A tryptophan stands out from a helix of the target, an AbiV family abortive infection protein from Actinomycetes, offering its broad indole ring to a binder. Valines and a second tryptophan lie beside it, with aspartates farther along the helix. The binder is a 91-residue miniprotein that meets this surface with its first two helices. All structures and binding effects described here are predicted by computation, and none has been measured.

Target sequence: MIDDDLSALRSQMCHLSADWLADAGDSLWVSAWVTQDDDVEAVALVTQMVGQLGQEAAGAFDRQRWYAATALTRQIVEVHYLMAVFRDDASQRGRWLSASTNRIEKSFRPGQMRKAGRFRLSEYKQHCSWGGHPNPSARWLLPNHTGKVDPSIFVADLGMHLMETVDLLGAVLQTIPSAAGLAESLPPQGDLPDTYRRWRARDPLSGRVKTPDSPADR

Starting binder sequence: LKELVENFIDFLQEKGGLYGRPKLIRLAQRFSRFLGEQAELEGDEASYRFHASVEAAVDKFVRAAANANPEEVARLIDQLAEDLKEVLRRA

Backbone model:
Amino acid sequence: MIDDDLSALRSQMCHLSADWLADAGDSLWVSAWVTQDDDVEAVALVTQMVGQLGQEAAGAFDRQRWYAATALTRQIVEVHYLMAVFRDDASQRGRWLSASTNRIEKSFRPGQMRKAGRFRLSEYKQHCSWGGHPNPSARWLLPNHTGKVDPSIFVADLGMHLMETVDLLGAVLQTIPSAAGLAESLPPQGDLPDTYRRWRARDPLSGRVKTPDSPADR
Amino acid sequence: LKELVENFIDFLQEKGGLYGRPKLIRLAQRFSRFLGEQAELEGDEASYRFHASVEAAVDKFVRAAANANPEEVARLIDQLAEDLKEVLRRA
Repeated sequence: MIDDDLSALRSQMCHLSADWLADAGDSLWVSAWVTQDDDVEAVALVTQMVGQLGQEAAGAFDRQRWYAATALTRQIVEVHYLMAVFRDDASQRGRWLSASTNRIEKSFRPGQMRKAGRFRLSEYKQHCSWGGHPNPSARWLLPNHTGKVDPSIFVADLGMHLMETVDLLGAVLQTIPSAAGLAESLPPQGDLPDTYRRWRARDPLSGRVKTPDSPADR
Repeated sequence: LKELVENFIDFLQEKGGLYGRPKLIRLAQRFSRFLGEQAELEGDEASYRFHASVEAAVDKFVRAAANANPEEVARLIDQLAEDLKEVLRRA
């Protein structure tokens, strides 16, 4: 029963954080409209993207659609990296917002963003293997798999990426002068902080993504 | 502060109908809170009173919209826009 309770807690973390990000994204989009600020608009759009992706990924995990969920998680990792770029370099917000598809593919490549944000290379490579490009190493996520892979690690991974994005959104907004006070005006997080605290205390998988790679690997 | 309210009026009239009632109520409340934060940054009495007037208009909308059907919500959006225009006129 503890394993059933822990599985429910992981799912709840994913849903609460994704739902909040979606709601925050919609609120930020209104804020972008009223401020006429491109920086707020860029942040609003990527927040809406991660919220929508997270809601679908959490639902896919609930339905035991492991491969589909990890493909969505791979996109969430890229949005997470992009949000860190927006925190660290304000000029990239407008550049991204106005970018053509060619510009995105050349200037906002996931490997470059990963390195700039000092995200672990090994973790990024794992996401590429799980859901980035069709390859047989993803067999562990398909219904005919009979191995001992524990799917719970993928759910916990989604929850950690979503929560790190929640925290990062707050930090990004602090770097936008026209958004002074905007973080305080976002929707309340409700049960999210208490649920996150309980999850971190009970789930050994909840800390896996915090160990940085060596700087030499970047 | 006035420009933020002017832009919100435009948002209501151009996009307000695209949202379901619960979302629209939340968005209006978030705008009012954001305006309150901006008034705090100004820190003067005129800004506090301006925000209070906007907050009153939003609260009136929220109470009226709580159980409104879609046709009633459309009318209430227009009423909120007019109430906010009156706040702007008095300021």

At the outset, binder helix 1 lies against target V30, W33, V34 and T35. Helix 2 runs from target D23 and D26, across the same valines, to the segment from A180 to P187. Each design makes one substitution in the current lead, initially the starting binder, and is compared with it.

Changing Y to K at position 19 is expected to reduce affinity. The tyrosine sits in a binder loop and only grazes target W29, while the lysine variant cannot be placed reliably on the target. So faint a contact does not explain the loss. Y19 stays.

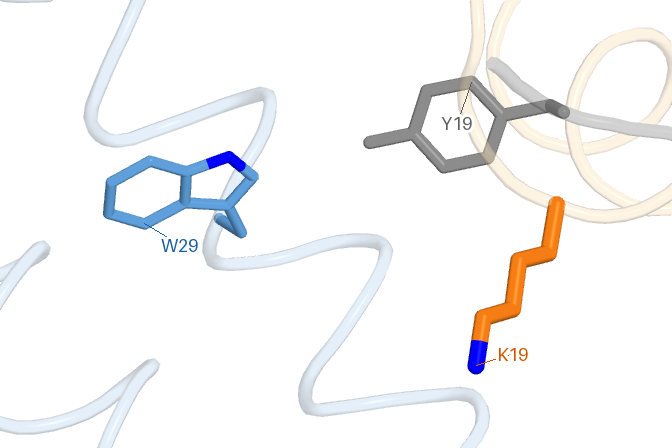
Y to K at position 19 near target W29, with the old side chain gray, the new one orange and target residues blue. Here and below, any dashes link polar atoms that lie close in one sampled model; the discussion ignores those that don't recur across predictions.

With K to Q at position 15, computed binding goes up sharply. The lysine in helix 1 rests against target W33; glutamine keeps that contact and adds a hydrogen bond to target W29. A neutral amide probably suits these rings better than a charged amine. Elsewhere, binder R30 gains a salt bridge to target D23 and a hydrogen bond to S27, while binder L41 leaves target A180. This design becomes the current lead.

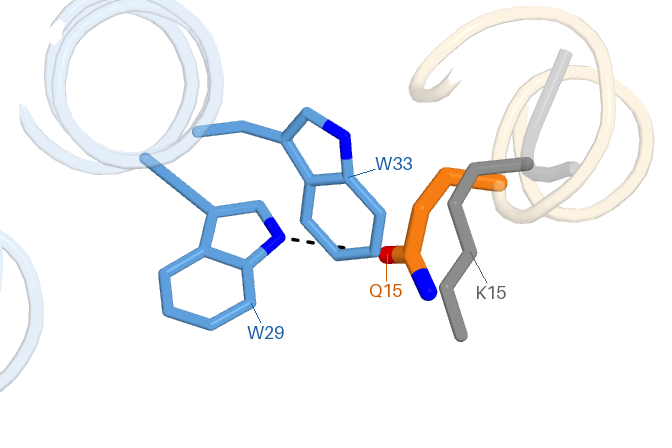
K to Q at position 15, with target W29 and W33.

Substituting R to L at position 26 is expected to enhance affinity. In the current lead, this helix 2 arginine only brushes target D23, and leucine finds no lasting partner. Binder L4 also loses contact with target V34. The contacts leave the gain unexplained, but L26 is carried forward alongside Q15.

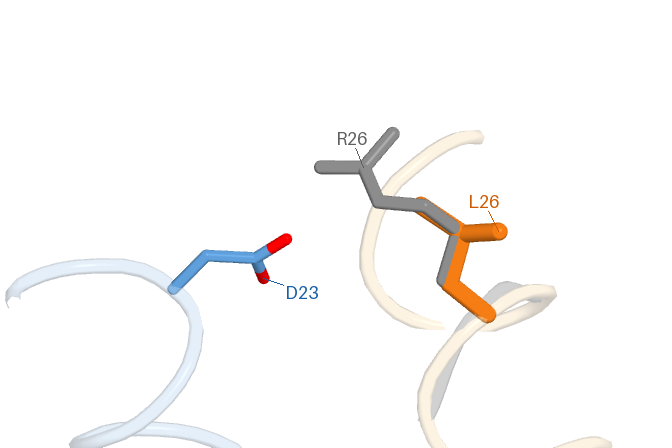
R to L at position 26, beside target D23.

Computed binding goes up with N to R at position 7. The helix 1 asparagine lies against target V34 and hydrogen-bonds to its backbone. Arginine does the same, extends to target Q36, and bonds to W33 through its own backbone. Its longer reach may help, although other contacts shift too: binder L4 regains target V34, binder L26 meets target D23 and P187, and binder R30 gives up its recently gained polar contacts. R7 joins the current lead.

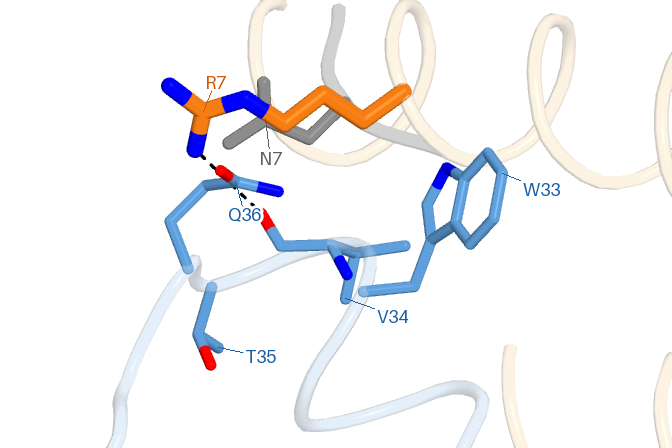
N to R at position 7, with target W33, V34, T35 and Q36.

R to L at position 30 leaves computed binding about the same. Leucine preserves the packing of helix 2 against target L186 and P187, but loses arginine's contact with S27 and its hydrogen bond to the L186 backbone. That bond therefore appears dispensable. The current lead retains R30.

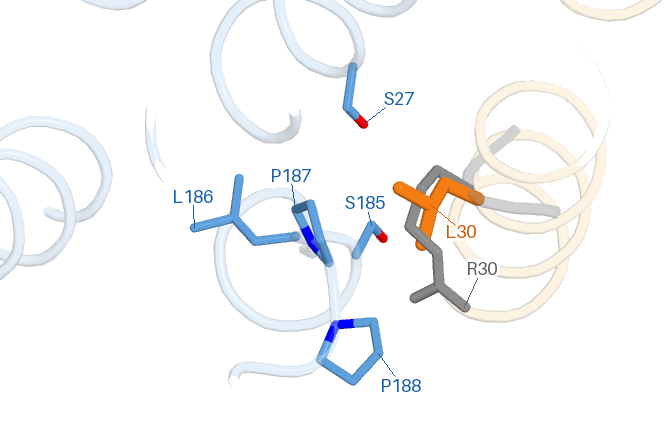
R to L at position 30, with target S27, L186 and P187.

Predicted affinity is likewise little changed by F to M at position 34. The helix 2 phenylalanine nestles among target V34, T35, L182 and S185, and methionine covers much the same patch, trading T35 for S31. A flexible hydrophobic chain can apparently stand in for the ring. F34 is kept.

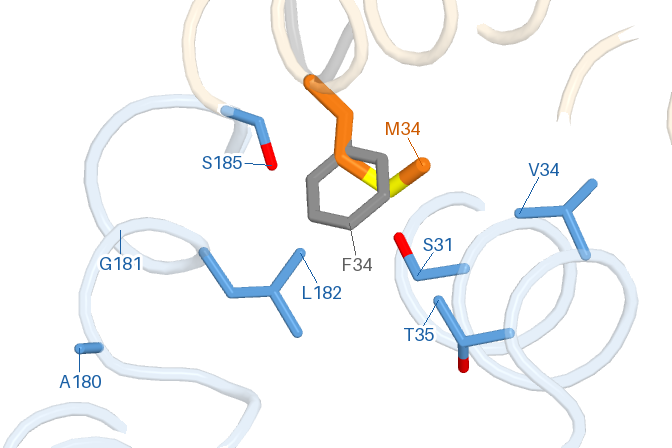
F to M at position 34, among target S31, V34, T35, L182 and S185.

The design with F to N at position 11 is expected to reduce affinity greatly. Phenylalanine reaches from helix 1 to target V30 and W33, whereas asparagine yields no dependable model of the complex. A small polar amide is probably poor cover for this nonpolar surface, and the substitution is dropped.

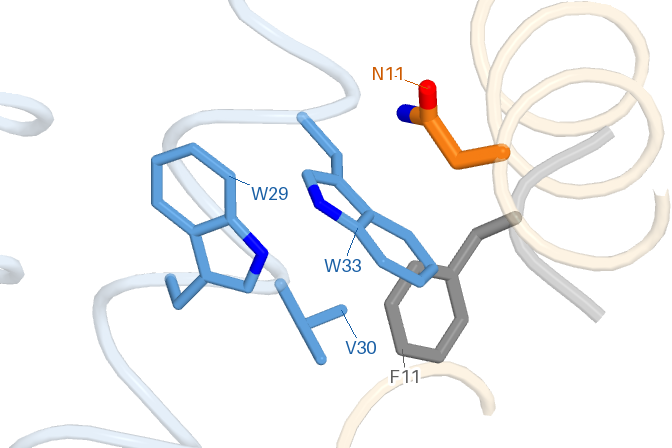
F to N at position 11, with target W29, V30 and W33.

For K to Y at position 23, computed binding goes down steeply. The helix 2 lysine forms salt bridges with target D23 and D26; with tyrosine, the binder's placement becomes uncertain. Removing the positive charge opposite these carboxylates is the likely cause. K23 remains.

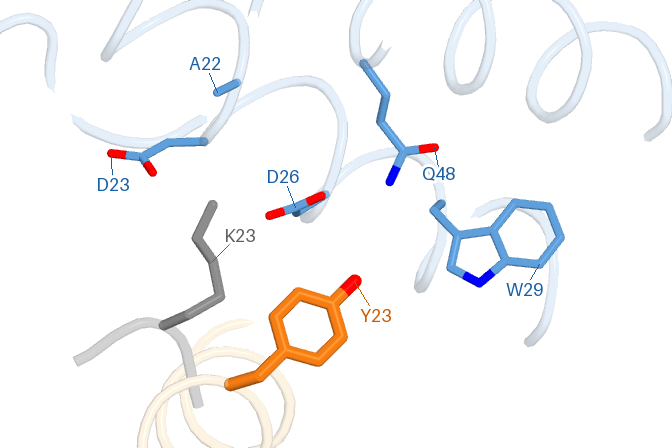
K to Y at position 23, with target D23, D26 and W29.

L to Y at position 27 is expected to reduce affinity substantially. Leucine, on helix 2, fits against target D26, S27 and V30, while tyrosine touches W29 in place of S27. Around it, binder F11 leaves target V30, binder Q15 loses its hydrogen bond to target W29, and binder K23 loses its salt bridge to target D23. The larger ring seems to unsettle its neighbors, so the current lead is unchanged.

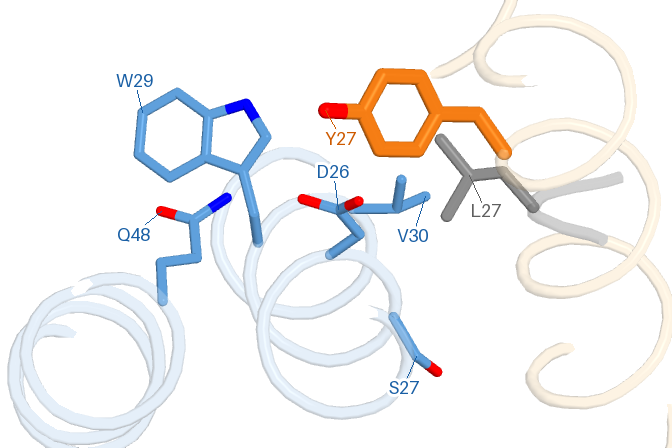
L to Y at position 27, with target D26, S27, W29 and V30.

Computed binding holds roughly steady with L to P at position 4. Leucine contacts target V34 and T35, whereas proline just skims V34, and binder F34 slips away from target S185. This peripheral packing seems to matter little, and proline is often tolerated near the start of a helix. L4 stays in place.

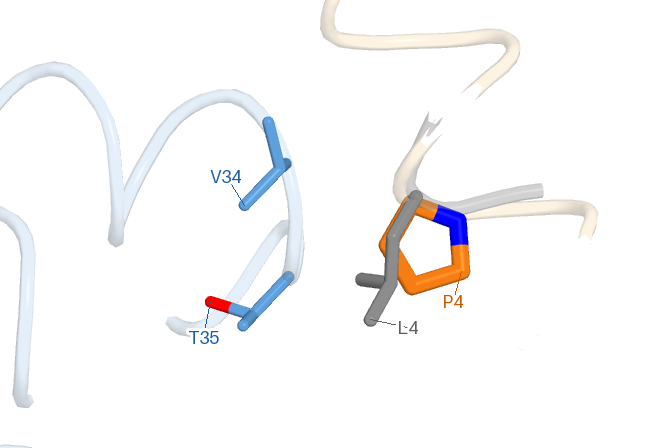
L to P at position 4, beside target V34 and T35.

With F to N at position 34, computed binding goes down markedly. Asparagine hydrogen-bonds to target S185 but abandons the ring's packing against V34, T35 and L182. Binder L26 also loses its contacts, although binder R30 regains polar links to target D23 and S27. Taken with the methionine result, this suggests that the position needs hydrophobic bulk, aromatic or not. The design is set aside.

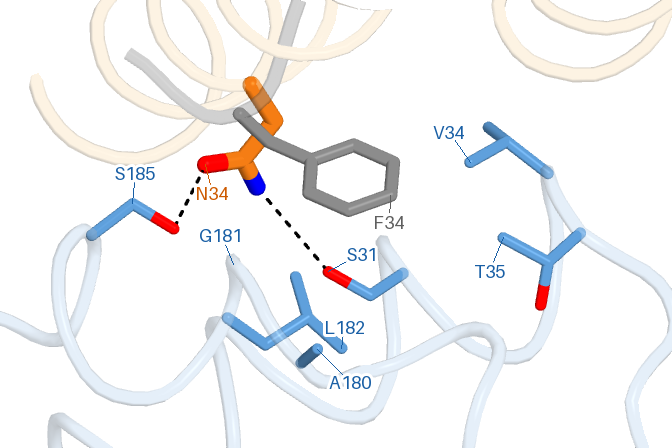
F to N at position 34, among target V34, T35, L182 and S185.

D to V at position 10 makes no appreciable difference to predicted affinity. Either side chain on helix 1 makes only glancing contact with target W33, probably too little for its chemistry to count. The current lead keeps D10.

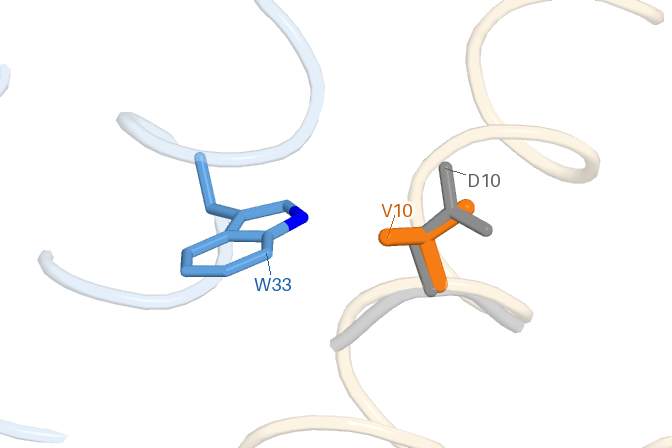
D to V at position 10, near target W33.

Reversing a charge, K to E at position 23, is expected to reduce affinity severely. Where lysine pairs with target D23 and D26, glutamate would bring one carboxylate up against others, and no convincing bound arrangement emerges. Repulsion plausibly compounds the loss of the salt bridges. The substitution is not retained.

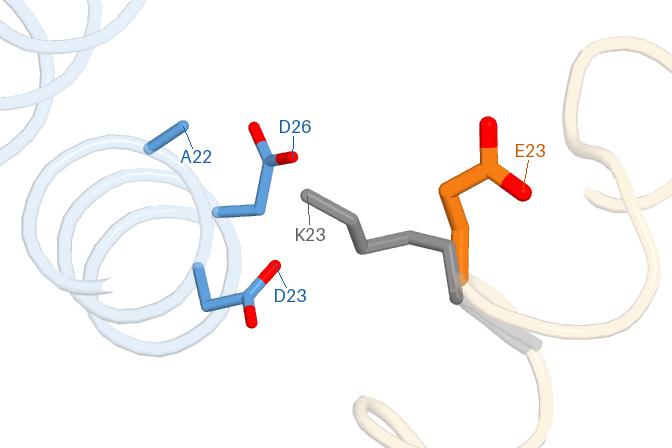
K to E at position 23, laid onto the earlier design's pose, with target A22, D23 and D26.

Computed binding goes far down with F to I at position 11. Phenylalanine spans target V30 and W33, but the isoleucine variant has no well-defined position on the target. Since both asparagine and isoleucine fare badly, the requirement seems to go beyond hydrophobicity to the reach or flat face of the ring. F11 is kept.

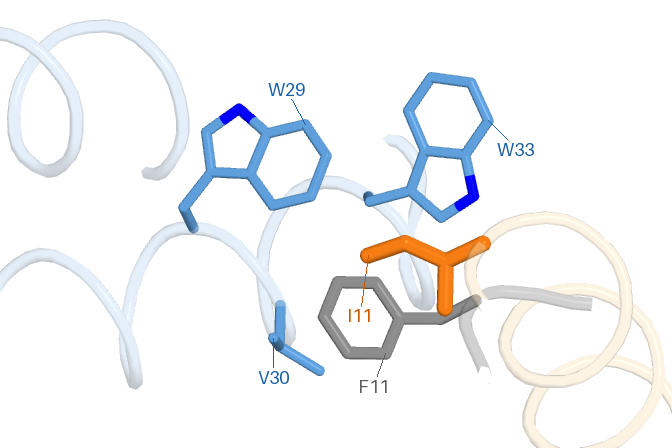
F to I at position 11, with target W29, V30 and W33.

K to H at position 23 is expected to reduce affinity strongly. Histidine is shorter than lysine and mostly uncharged at neutral pH, making it a poor replacement in the salt bridges to target D23 and D26, and the complex cannot be modelled with confidence. As with tyrosine and glutamate, the missing positive charge is the probable reason. Lysine stays.

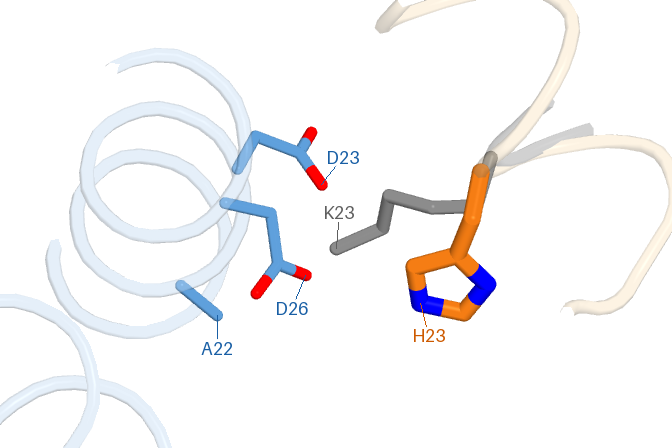
K to H at position 23, laid onto the earlier design's pose, with target A22, D23 and D26.

After R to D at position 7, computed binding goes down by a wide margin. Arginine lies along target V34 and Q36 and hydrogen-bonds to the V34 backbone; aspartate gives no trustworthy binding geometry. Unlike arginine and asparagine, its side chain cannot donate a hydrogen bond to a backbone carbonyl, which may explain the loss. R7 remains.

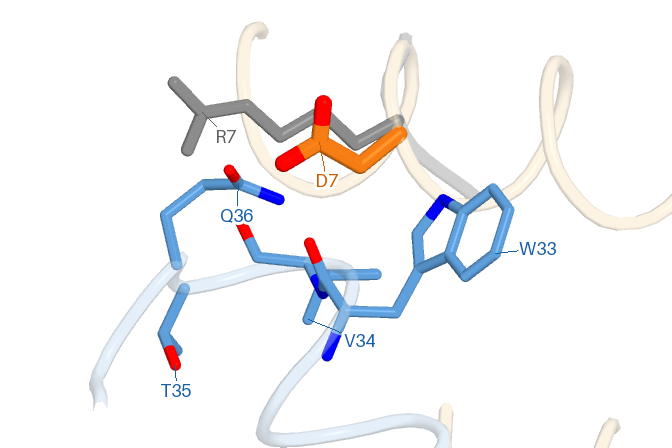
R to D at position 7, laid onto the earlier design's pose, with target W33, V34, T35 and Q36.

The best design overall combines K to Q at position 15, R to L at position 26 and N to R at position 7. Its interface is modelled with confidence, and its computed binding is far above that of the starting binder.

Final binder sequence: LKELVERFIDFLQEQGGLYGRPKLILLAQRFSRFLGEQAELEGDEASYRFHASVEAAVDKFVRAAANANPEEVARLIDQLAEDLKEVLRRA

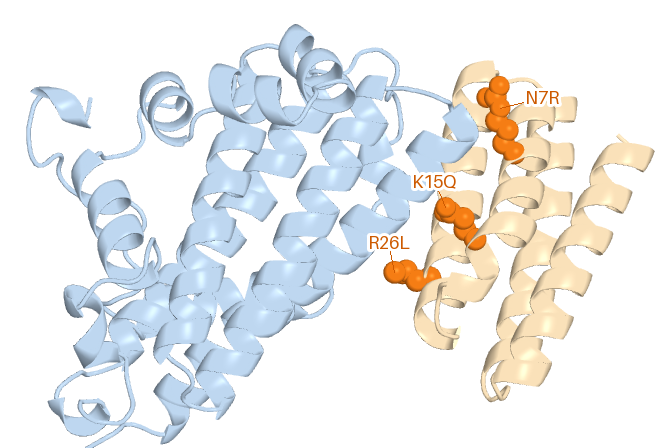
The whole final complex, with the target pale blue, the binder pale orange and the side chains that differ from the start as orange spheres.

The predictions favor a binder that covers this target's nonpolar ridge and matches the polar groups around it. At the center, they favor phenylalanine at binder position 11 against target V30 and W33, leucine at position 27 beside target V30, and a sizable hydrophobic residue, phenylalanine or methionine, at position 34 against target V34 and L182. Around these, they prefer lysine at position 23 facing target D23 and D26, glutamine at position 15 bonding to target W29, and a long hydrogen-bond donor, arginine, at position 7 by the target V34 backbone. Leucine outranks arginine at position 26 for unclear reasons, while positions 4, 10 and 30 each tolerate the substitution tried.

The predictions disfavor asparagine or isoleucine at binder position 11, a small polar residue at 34, a bulky tyrosine at 27, aspartate at 7, lysine at 19, and loss of the positive charge at 23.